Q: What is the target, and where does the binder sit?

A: It is a putative bacterial pre-16S rRNA nuclease. The binder, a nanobody, is modelled against a helix and a neighbouring strand. All structures and binding effects here are computed, not measured.

Q: The target sequence is: MKYLGIDFGLKNLGLAIATTPLVEPLGQKKYQTETEAINYLLRVIKEQKIDGLVFGLPEGRLSGTVKAFAAKLNSLTRLPIFFQDETLSTYEAKAKLIQAHASQKKRRQDHCIAATLILQDYLDSINYV

The starting nanobody, numbered sequentially rather than by an antibody scheme, is: QVQLQESGGGLVQAGGSLRLSCAASRSISDDGNLNWYRQPPGMQRELVATIDDDGYTDYADSVKGRFTISRDRARNTVYLQMNSLKPEDTGVYYCNAFFREESSPAFETYWGQGTQVTVSS

Structure prediction before any mutation:
């Protein structure tokens, strides 16, 4: 089963992919509208032959927004949606990776890094092999 | 599998109101969303309104201030109150539930059959 990890931000998408237990960053996309984000993801899903979608589920208000977006994507693709709760440990690991990338130039990859962590945590939770 | 049935559609004059209902065949889990979509003639379905398990709501820009989504958990029913209707609101309105069944690790959407809303000028 080929998984796409998605870090869904207000104006940015971070993507990671797994065809094996090794999770790889795939890319990120700035977007202005929901339609732009959906169309981009539909293209990636088709091109990469994705079988399942894993979203990070941040606490609070953004979680409702993430669920609404994921619902629309499920309706268009019929792909199963999985949520990985973004816990304090996930935030701490993300912060360590950002520190390791120290420069402003490396910070622009934060959404890819976040997507990689989300997908890796999900795959570990289901013992993906 | 949950079944969703919409009602309350019909013909209404511009400026009028309608209330749509969507009855679910059983309780929807508290970790999901309930949604209304519409499909205008010759166009793709578009999200109109959403309500989540915490009462968070959101609306398409074209209906903000005119439409209100709500739910009655005791009746397993979601509503769409549509005020100040315009001819551009004409279309088939679909109820949609996004949630995870007890036996599944995955969230999926479930659709009703649709109800026609026609707004005459």
């Amino acid at each position: 089963m080929k998984y796409l990890g998605i870090d869904f931000g207000l104006k940015n998408l971070g993507l990671a992919i797994a065809t094996t237990p090794l999770v790889e960053p795939l890319g990120q996309k700035k977007y202005q509208t929901e339609t732009e984000a959906i169309n981009y993801l539909l293209r990636v899903i088709k091109e990469q032959k994705i079988d399942g979608l894993v979203f990070g589920l941040p606490e609070g208000r953004l979680s409702g927004t993430v669920k609404a977006f994921a619902a629309k994507l499920n309706s268009l693709t019929r792909l199963p949606i999985f949520f990985q709760d973004e816990t304090l440990s996930t935030y701490e690991a993300k912060a360590k990776l950002i520190q390791a990338h120290a420069s402003q130039k490396k910070r622009r990859q934060d959404h890819c890094i976040a997507a990689t962590l989300i997908l890796q945590d999900y795959l570990d939770s289901i013992n993906y092999v | 599998q949950v079944q969703l049935q919409e009602s309350g559609g019909g013909l209404v004059q511009a400026g009028g109101s309608l209330r749509l209902s969507c009855a679910a065949s059983r309780s929807i889990s508290d970790d999901g969303n309930l949604n209304w979509y519409r499909q205008p003639p010759g166009m793709q379905r578009e999200l109109v309104a959403t309500i989540d398990d915490d009462g968070y709501t959101d609306y398409a820009d074209s209906v903000k201030g005119r439409f209100t989504i709500s739910r009655d958990r005791a009746r397993n029913t979601v509503y769409l109150q549509m005020n100040s209707l315009k001819p551009e609101d004409t279309g088939v309105y679909y109820c949609n539930a996004f949630f995870r069944e007890e036996s599944s690790p995955a969230f999926e959407t479930y659709w009703g059959q649709g109800t026609q809303v026609t707004v005459s000028s």

What do the nanobody mutations Asp31Gln and Phe98Tyr do?

A: Asp31, in the CDR1 loop, hydrogen-bonds through its backbone to target Lys67. Phe98, in CDR3, lies against target Ala70, Ala71, Ile81 and Phe83. The variant is expected to be a weaker binder and has no reliable pose. A hydroxyl may suit that nonpolar patch poorly.

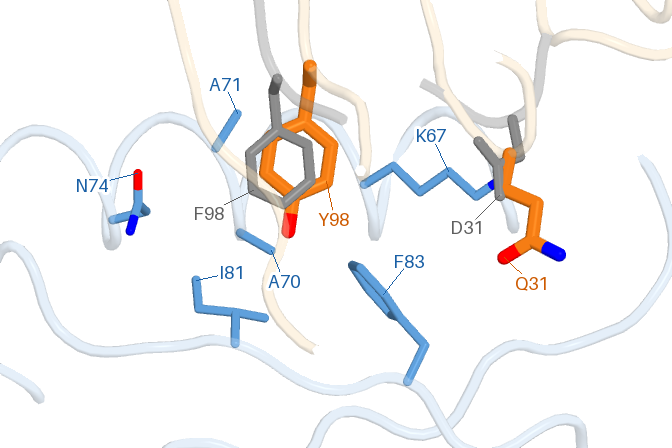
Phe98Tyr and Asp31Gln, with old side chains gray, new ones orange and target residues, including Lys67 and Ile81, blue. Throughout, dashed lines are the polar contacts of just the one model drawn; the text counts only contacts that most of the models share.

Q: What about Phe98Leu, Ala106Thr and Glu108Tyr, all in CDR3?

A: Phe98 covers that patch, Ala106 meets target Pro80 and Phe82, and Glu108 grazes target Asn74. A weaker binder is expected. Its placement is uncertain, but leucine may fill the ring's space incompletely.

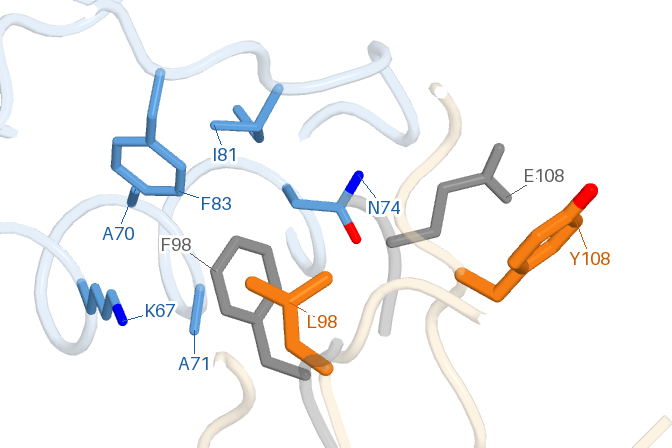
Phe98Leu and Glu108Tyr, overlaid on the earlier pose, near target Asn74 and Ile81.

Q: And Asp53Gln with Ala106Met?

A: Asp53, in CDR2, brushes target Lys67, while Ala106 rests on target Pro80 and Phe82. This is expected to bind more weakly. No dependable pose emerges, though methionine could be too bulky beside the strand.

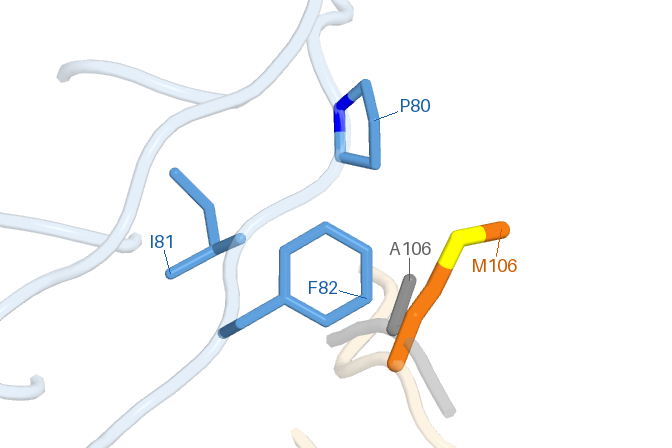
Ala106Met beside target Pro80, Ile81 and Phe82.

Q: What follows from Asp52Ala, Pro105Arg and Phe107Trp?

A: Asp52, in CDR2, skims target Gly64. In CDR3, Pro105 touches target Phe82, and Phe107 contacts target Ile81 and Phe83, pairing backbones with Ile81. The result is expected to be a stronger binder and becomes the current lead.

Trp107 keeps those contacts and adds target Lys67, Arg105 adds target Ile126, and Ala52 still skims Gly64. Binder Asp54 and Thr109 gain hydrogen bonds to target Ser63 and Arg78, respectively, while binder Tyr56 leaves target Arg61. The larger ring plausibly buries more surface, but the mutations share the credit.

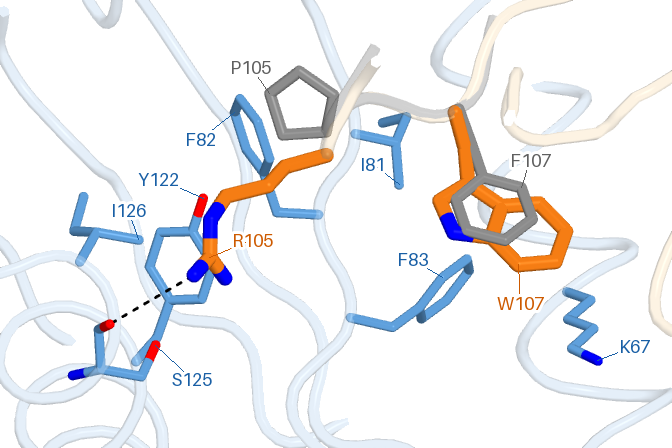
Phe107Trp and Pro105Arg with target Lys67, Ile81, Phe82, Phe83 and Ile126.

Q: From that lead, how do Tyr56Leu and Arg105Val fare?

A: Tyr56, in CDR2, covers target Gly64 and Thr65, and Arg105 meets target Phe82 and Ile126. A much weaker binder is expected, with no trustworthy pose. Both shorter side chains may give up contact area.

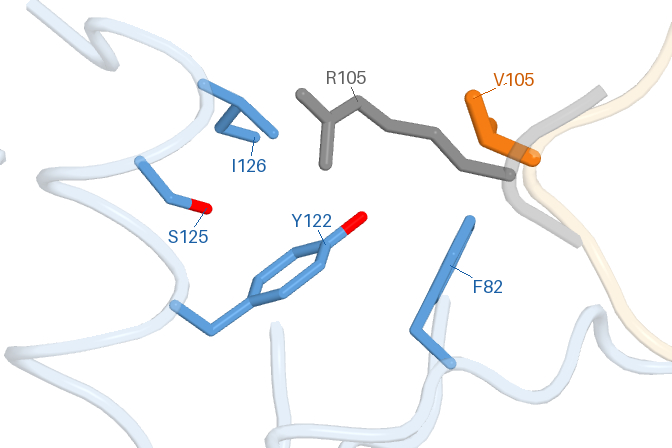
Arg105Val near target Phe82 and Ile126.

Q: What about Asn33Ser and Glu108Gln?

A: Asn33, in CDR1, lightly touches target Gly64, Lys67 and Ala68, as Glu108 does target Asn74. Predicted binding is about the same, so the lead stays. Ser33 has no lasting contact, and Gln108 only grazes target Asn74 and Pro80, suggesting little was at stake.

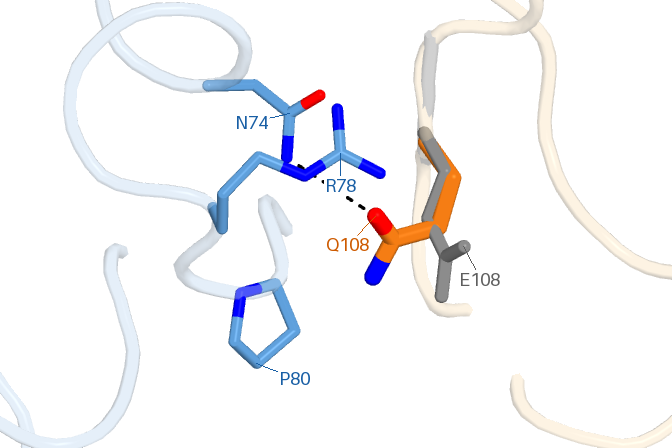
Glu108Gln near target Asn74, Arg78 and Pro80.

Q: And Asn33Thr with Thr109Asn?

A: Asn33 skims the helix. Thr109, in CDR3, contacts target Ala71 and hydrogen-bonds to target Asn74 and Arg78. Expected binding is essentially unchanged, and neither mutation is kept. Thr33 meets target Lys67, and Asn109 bonds to target Asn74 and the Ala71 backbone. Binder Asp54 loses target Ser63 and binder Phe98 loses target Lys67, perhaps cancelling the gains.

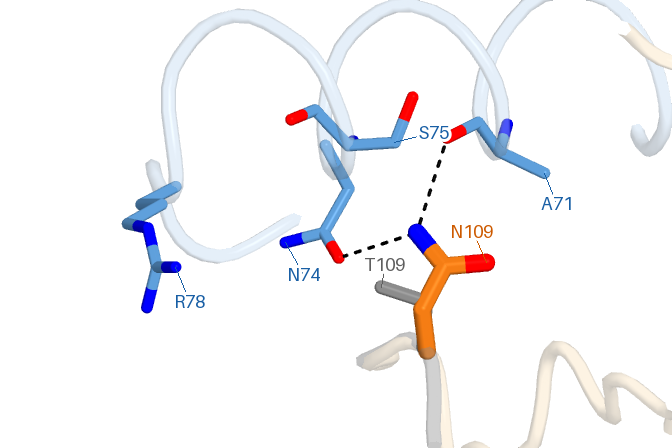
Thr109Asn among target Ala71, Asn74, Ser75 and Arg78.

Q: What do Asp31Leu and Phe98Val do?

A: Asp31's backbone bonds to target Lys67, which Phe98 also touches alongside its nonpolar patch. This variant is expected to be a much weaker binder. It cannot be placed reliably, and valine may be too short for the patch.

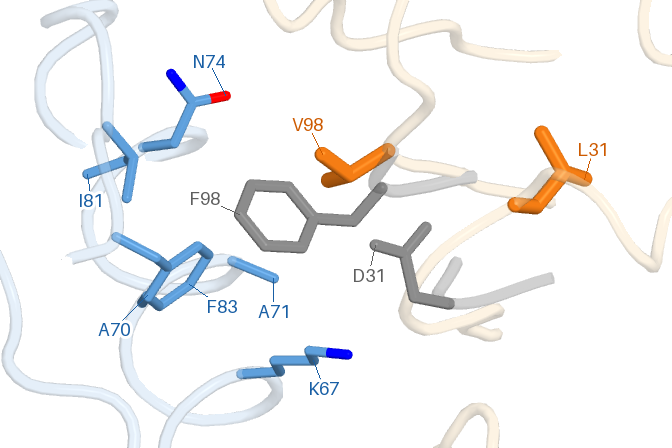
Phe98Val and Asp31Leu, overlaid on the earlier pose, near target Lys67 and Phe83.

Q: And Phe98Ala with Arg105Gln?

A: Phe98 bridges the target's helix and strand, and Arg105 lies against target Phe82 and Ile126. Much weaker binding is expected. The pose is unresolved, but removing the ring probably leaves a cavity.

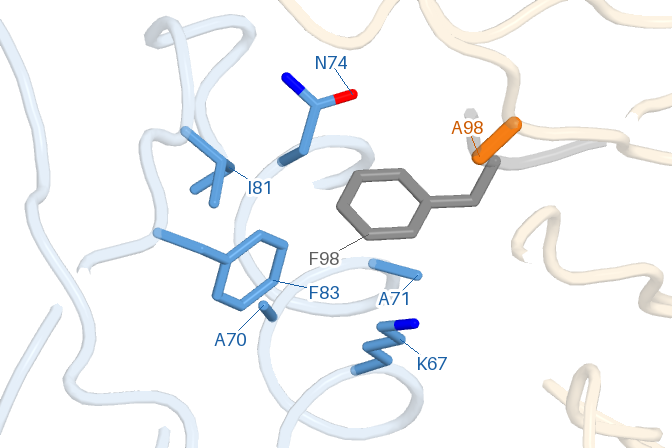
Phe98Ala, overlaid on the earlier pose, near target Ala70, Ile81 and Phe83.

Q: How does a step with Tyr56Ile and Arg105Met go?

A: Tyr56 rests on target Gly64 and Thr65, and Arg105 on target Phe82 and Ile126. The expectation is a weaker binder, without a settled pose. Branched isoleucine may cover the helix less well than a flat ring.

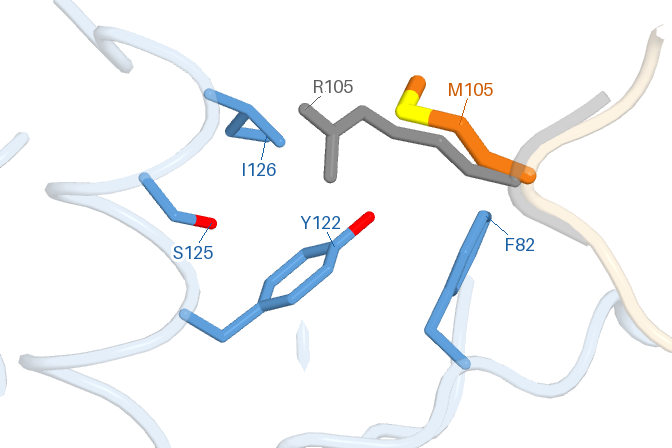
Arg105Met near target Phe82 and Ile126.

Q: What about Asn33Leu and Arg105Pro?

A: Asn33 grazes the helix, and Arg105, which reverts to its starting residue here, touches target Phe82 and Ile126. This is expected to be a stronger binder and becomes the current lead.

Leu33 sits on target Ala68, while Pro105 keeps only target Phe82. Binder Asp54 shifts its hydrogen bond from target Ser63 to the Gly64 backbone, and binder Phe98 gains target Asn74. Nonpolar contact at 33, a loop stiffened by proline, or both could explain it.

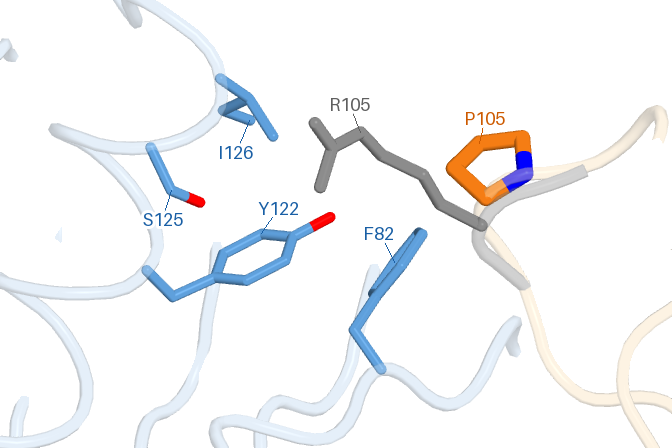
Arg105Pro near target Phe82, Tyr122 and Ile126.

Q: And Phe98Tyr with Ala106Val?

A: Phe98 touches its patch and target Asn74, and Ala106 touches target Pro80 and Phe82. A much weaker binder is expected, its position uncertain. Both mutations add bulk where room may be scarce.

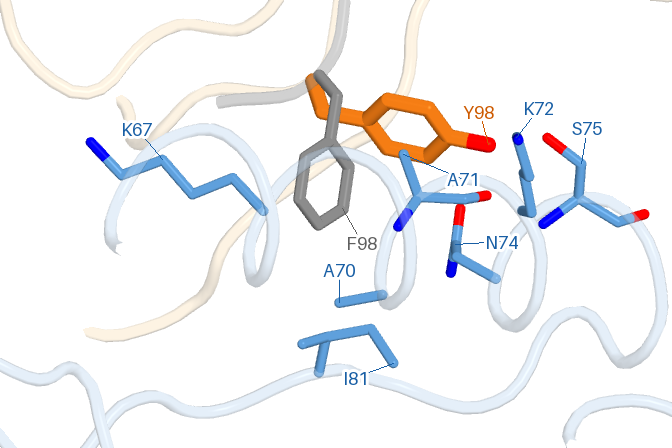
Phe98Tyr, overlaid on the earlier pose, near target Ala71, Asn74 and Ile81.

Q: What happens with Leu33Ala and Tyr56Arg?

A: Both original residues contact target Ala68, and Tyr56 also covers target Gly64 and Thr65. Binding is expected to be much weaker. Ala33 makes no steady contact, Arg56 merely brushes target Arg61, and binder Asp54 loses its bond to the target backbone. The hold on the helix seems to loosen.

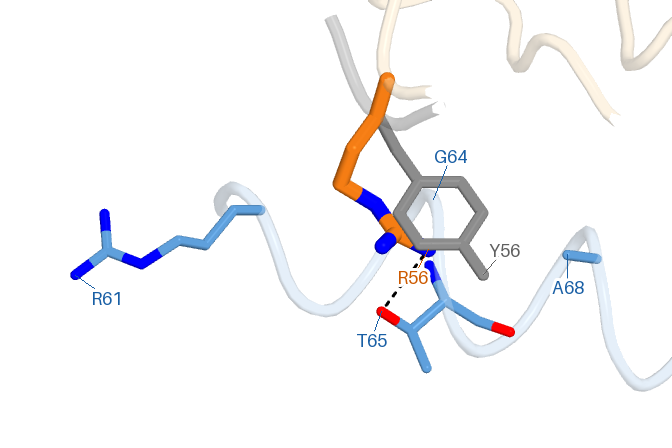
Tyr56Arg near target Arg61, Gly64, Thr65 and Ala68.

Q: How about Phe98Tyr with Glu108Tyr?

A: Phe98 spans helix and strand, while Glu108 just reaches target Asn74. This is expected to be a much weaker binder, with no reliable pose. Suspicion falls on tyrosine at 98, though it never appears alone.

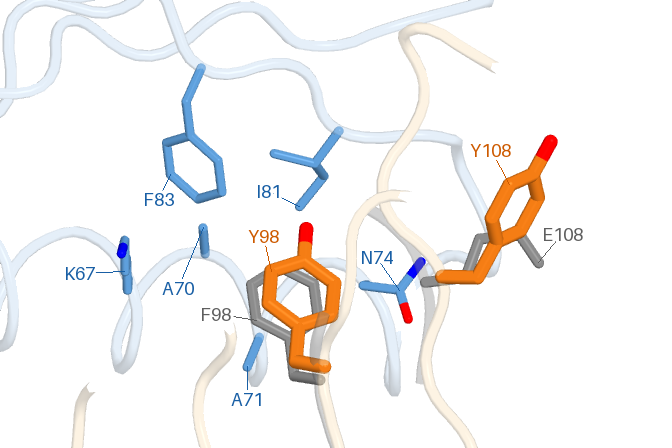
Phe98Tyr and Glu108Tyr near target Asn74, Ile81 and Phe83.

Q: And Leu33His with Asp54Gly?

A: Leu33 contacts target Ala68, and Asp54, in CDR2, bonds to the backbone of target Gly64. A weaker binder is expected. His33 moves to target Gly64 and Lys67, Gly54 loses contact, and binder Phe98 leaves target Asn74. These losses apparently outweigh a new hydrogen bond from binder Thr109 to target Ser75.

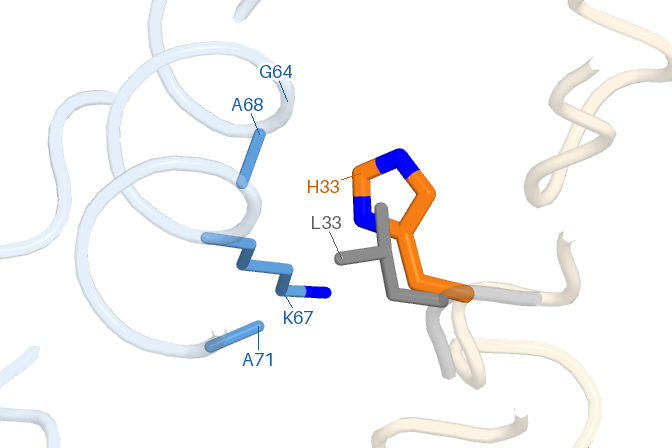
Leu33His beside target Gly64, Lys67 and Ala68.

Q: What do Leu33Val and Asp53Gly do?

A: Leu33 rests on target Ala68, and Asp53 now forms a salt bridge with target Lys67. The variant is expected to be a stronger binder and becomes the current lead.

Val33 contacts target Lys67, Ala68 and Ala71. Gly53 has no steady contact, but binder Asp31 trades its backbone bond to target Lys67 for a salt bridge. Valine's broader fit and this replacement charge pair may explain the gain, despite binder Asp58 nearing the like-charged target Glu34.

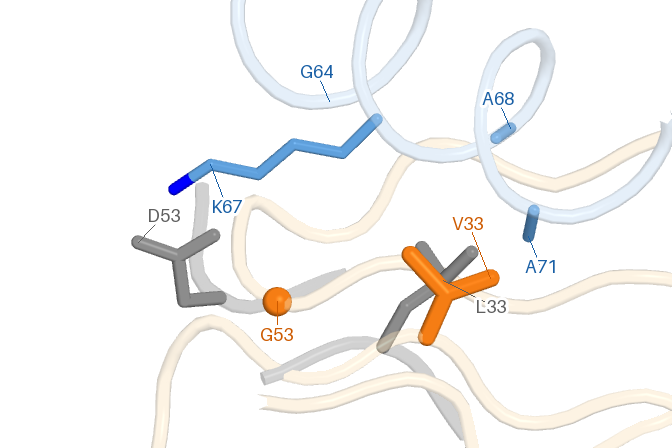
Leu33Val and Asp53Gly near target Lys67, Ala68 and Ala71.

Q: And Val33Thr with Thr109Asp?

A: Val33 holds those helix contacts, and Thr109 bonds to target Asn74 through backbone and side chain. Much weaker binding is expected, with no dependable pose to explain it. Threonine at 33 and asparagine at 109 are tolerated together earlier, so the new charge may be the larger problem.

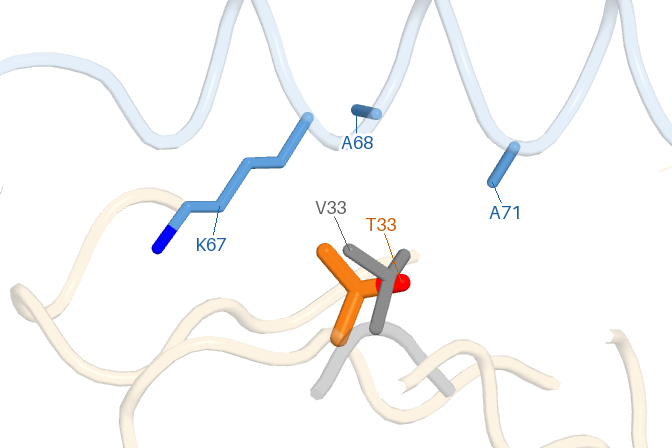
Val33Thr beside target Lys67, Ala68 and Ala71.

Q: What about Ala52Ser and Ala106Asp?

A: Ala52 lies on target Gly64, and Ala106 on target Pro80 and Phe82. This is expected to be a much weaker binder. Both replacements keep those contacts, but binder Pro105 loses target Phe82, and binder Trp107 no longer nestles against target Ile81. A charge on this nonpolar surface may unsettle CDR3.

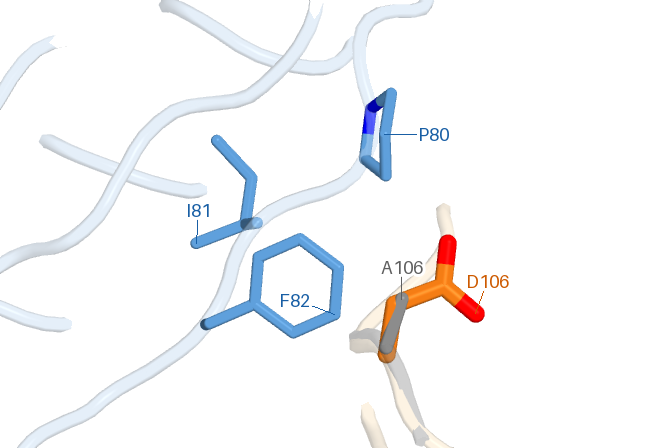
Ala106Asp beside target Pro80, Ile81 and Phe82.

Q: Which design comes out best?

A: The lead carrying Asn33Val, Asp52Ala, Asp53Gly and Phe107Trp, which is expected to be a much stronger binder than the start: QVQLQESGGGLVQAGGSLRLSCAASRSISDDGVLNWYRQPPGMQRELVATIAGDGYTDYADSVKGRFTISRDRARNTVYLQMNSLKPEDTGVYYCNAFFREESSPAWETYWGQGTQVTVSS

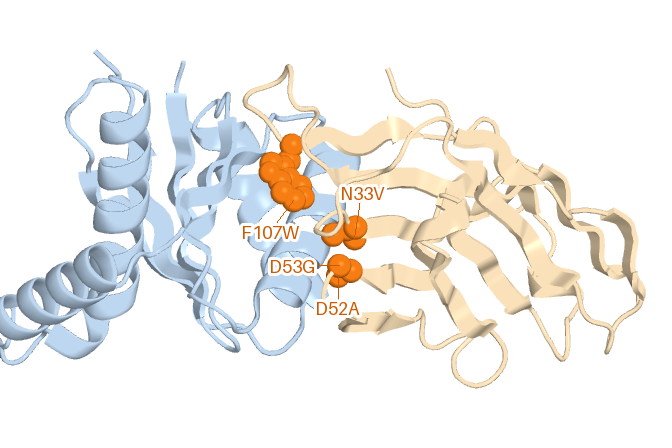
The final complex, with the target pale blue, the binder pale orange and side chains that differ from the start as orange spheres.

Q: What does this target want from a binder?

A: The predictions favor aromatic rings at binder positions 98 and 107, over target Ile81 and Phe83, and at 56, over target Gly64. They favor compact nonpolar residues around them: binder Val33 and Ala52 on the helix, and Pro105 and Ala106 by the strand. Polar links join binder Asp31 to target Lys67, Asp54 to target Gly64, Thr109 to target Asn74, and the Trp107 backbone to target Ile81.

They disfavor replacing binder Phe98 or Tyr56, enlarging Ala106, or putting negative charge at 106 or 109. Because every step combines mutations, each single-position preference remains an inference.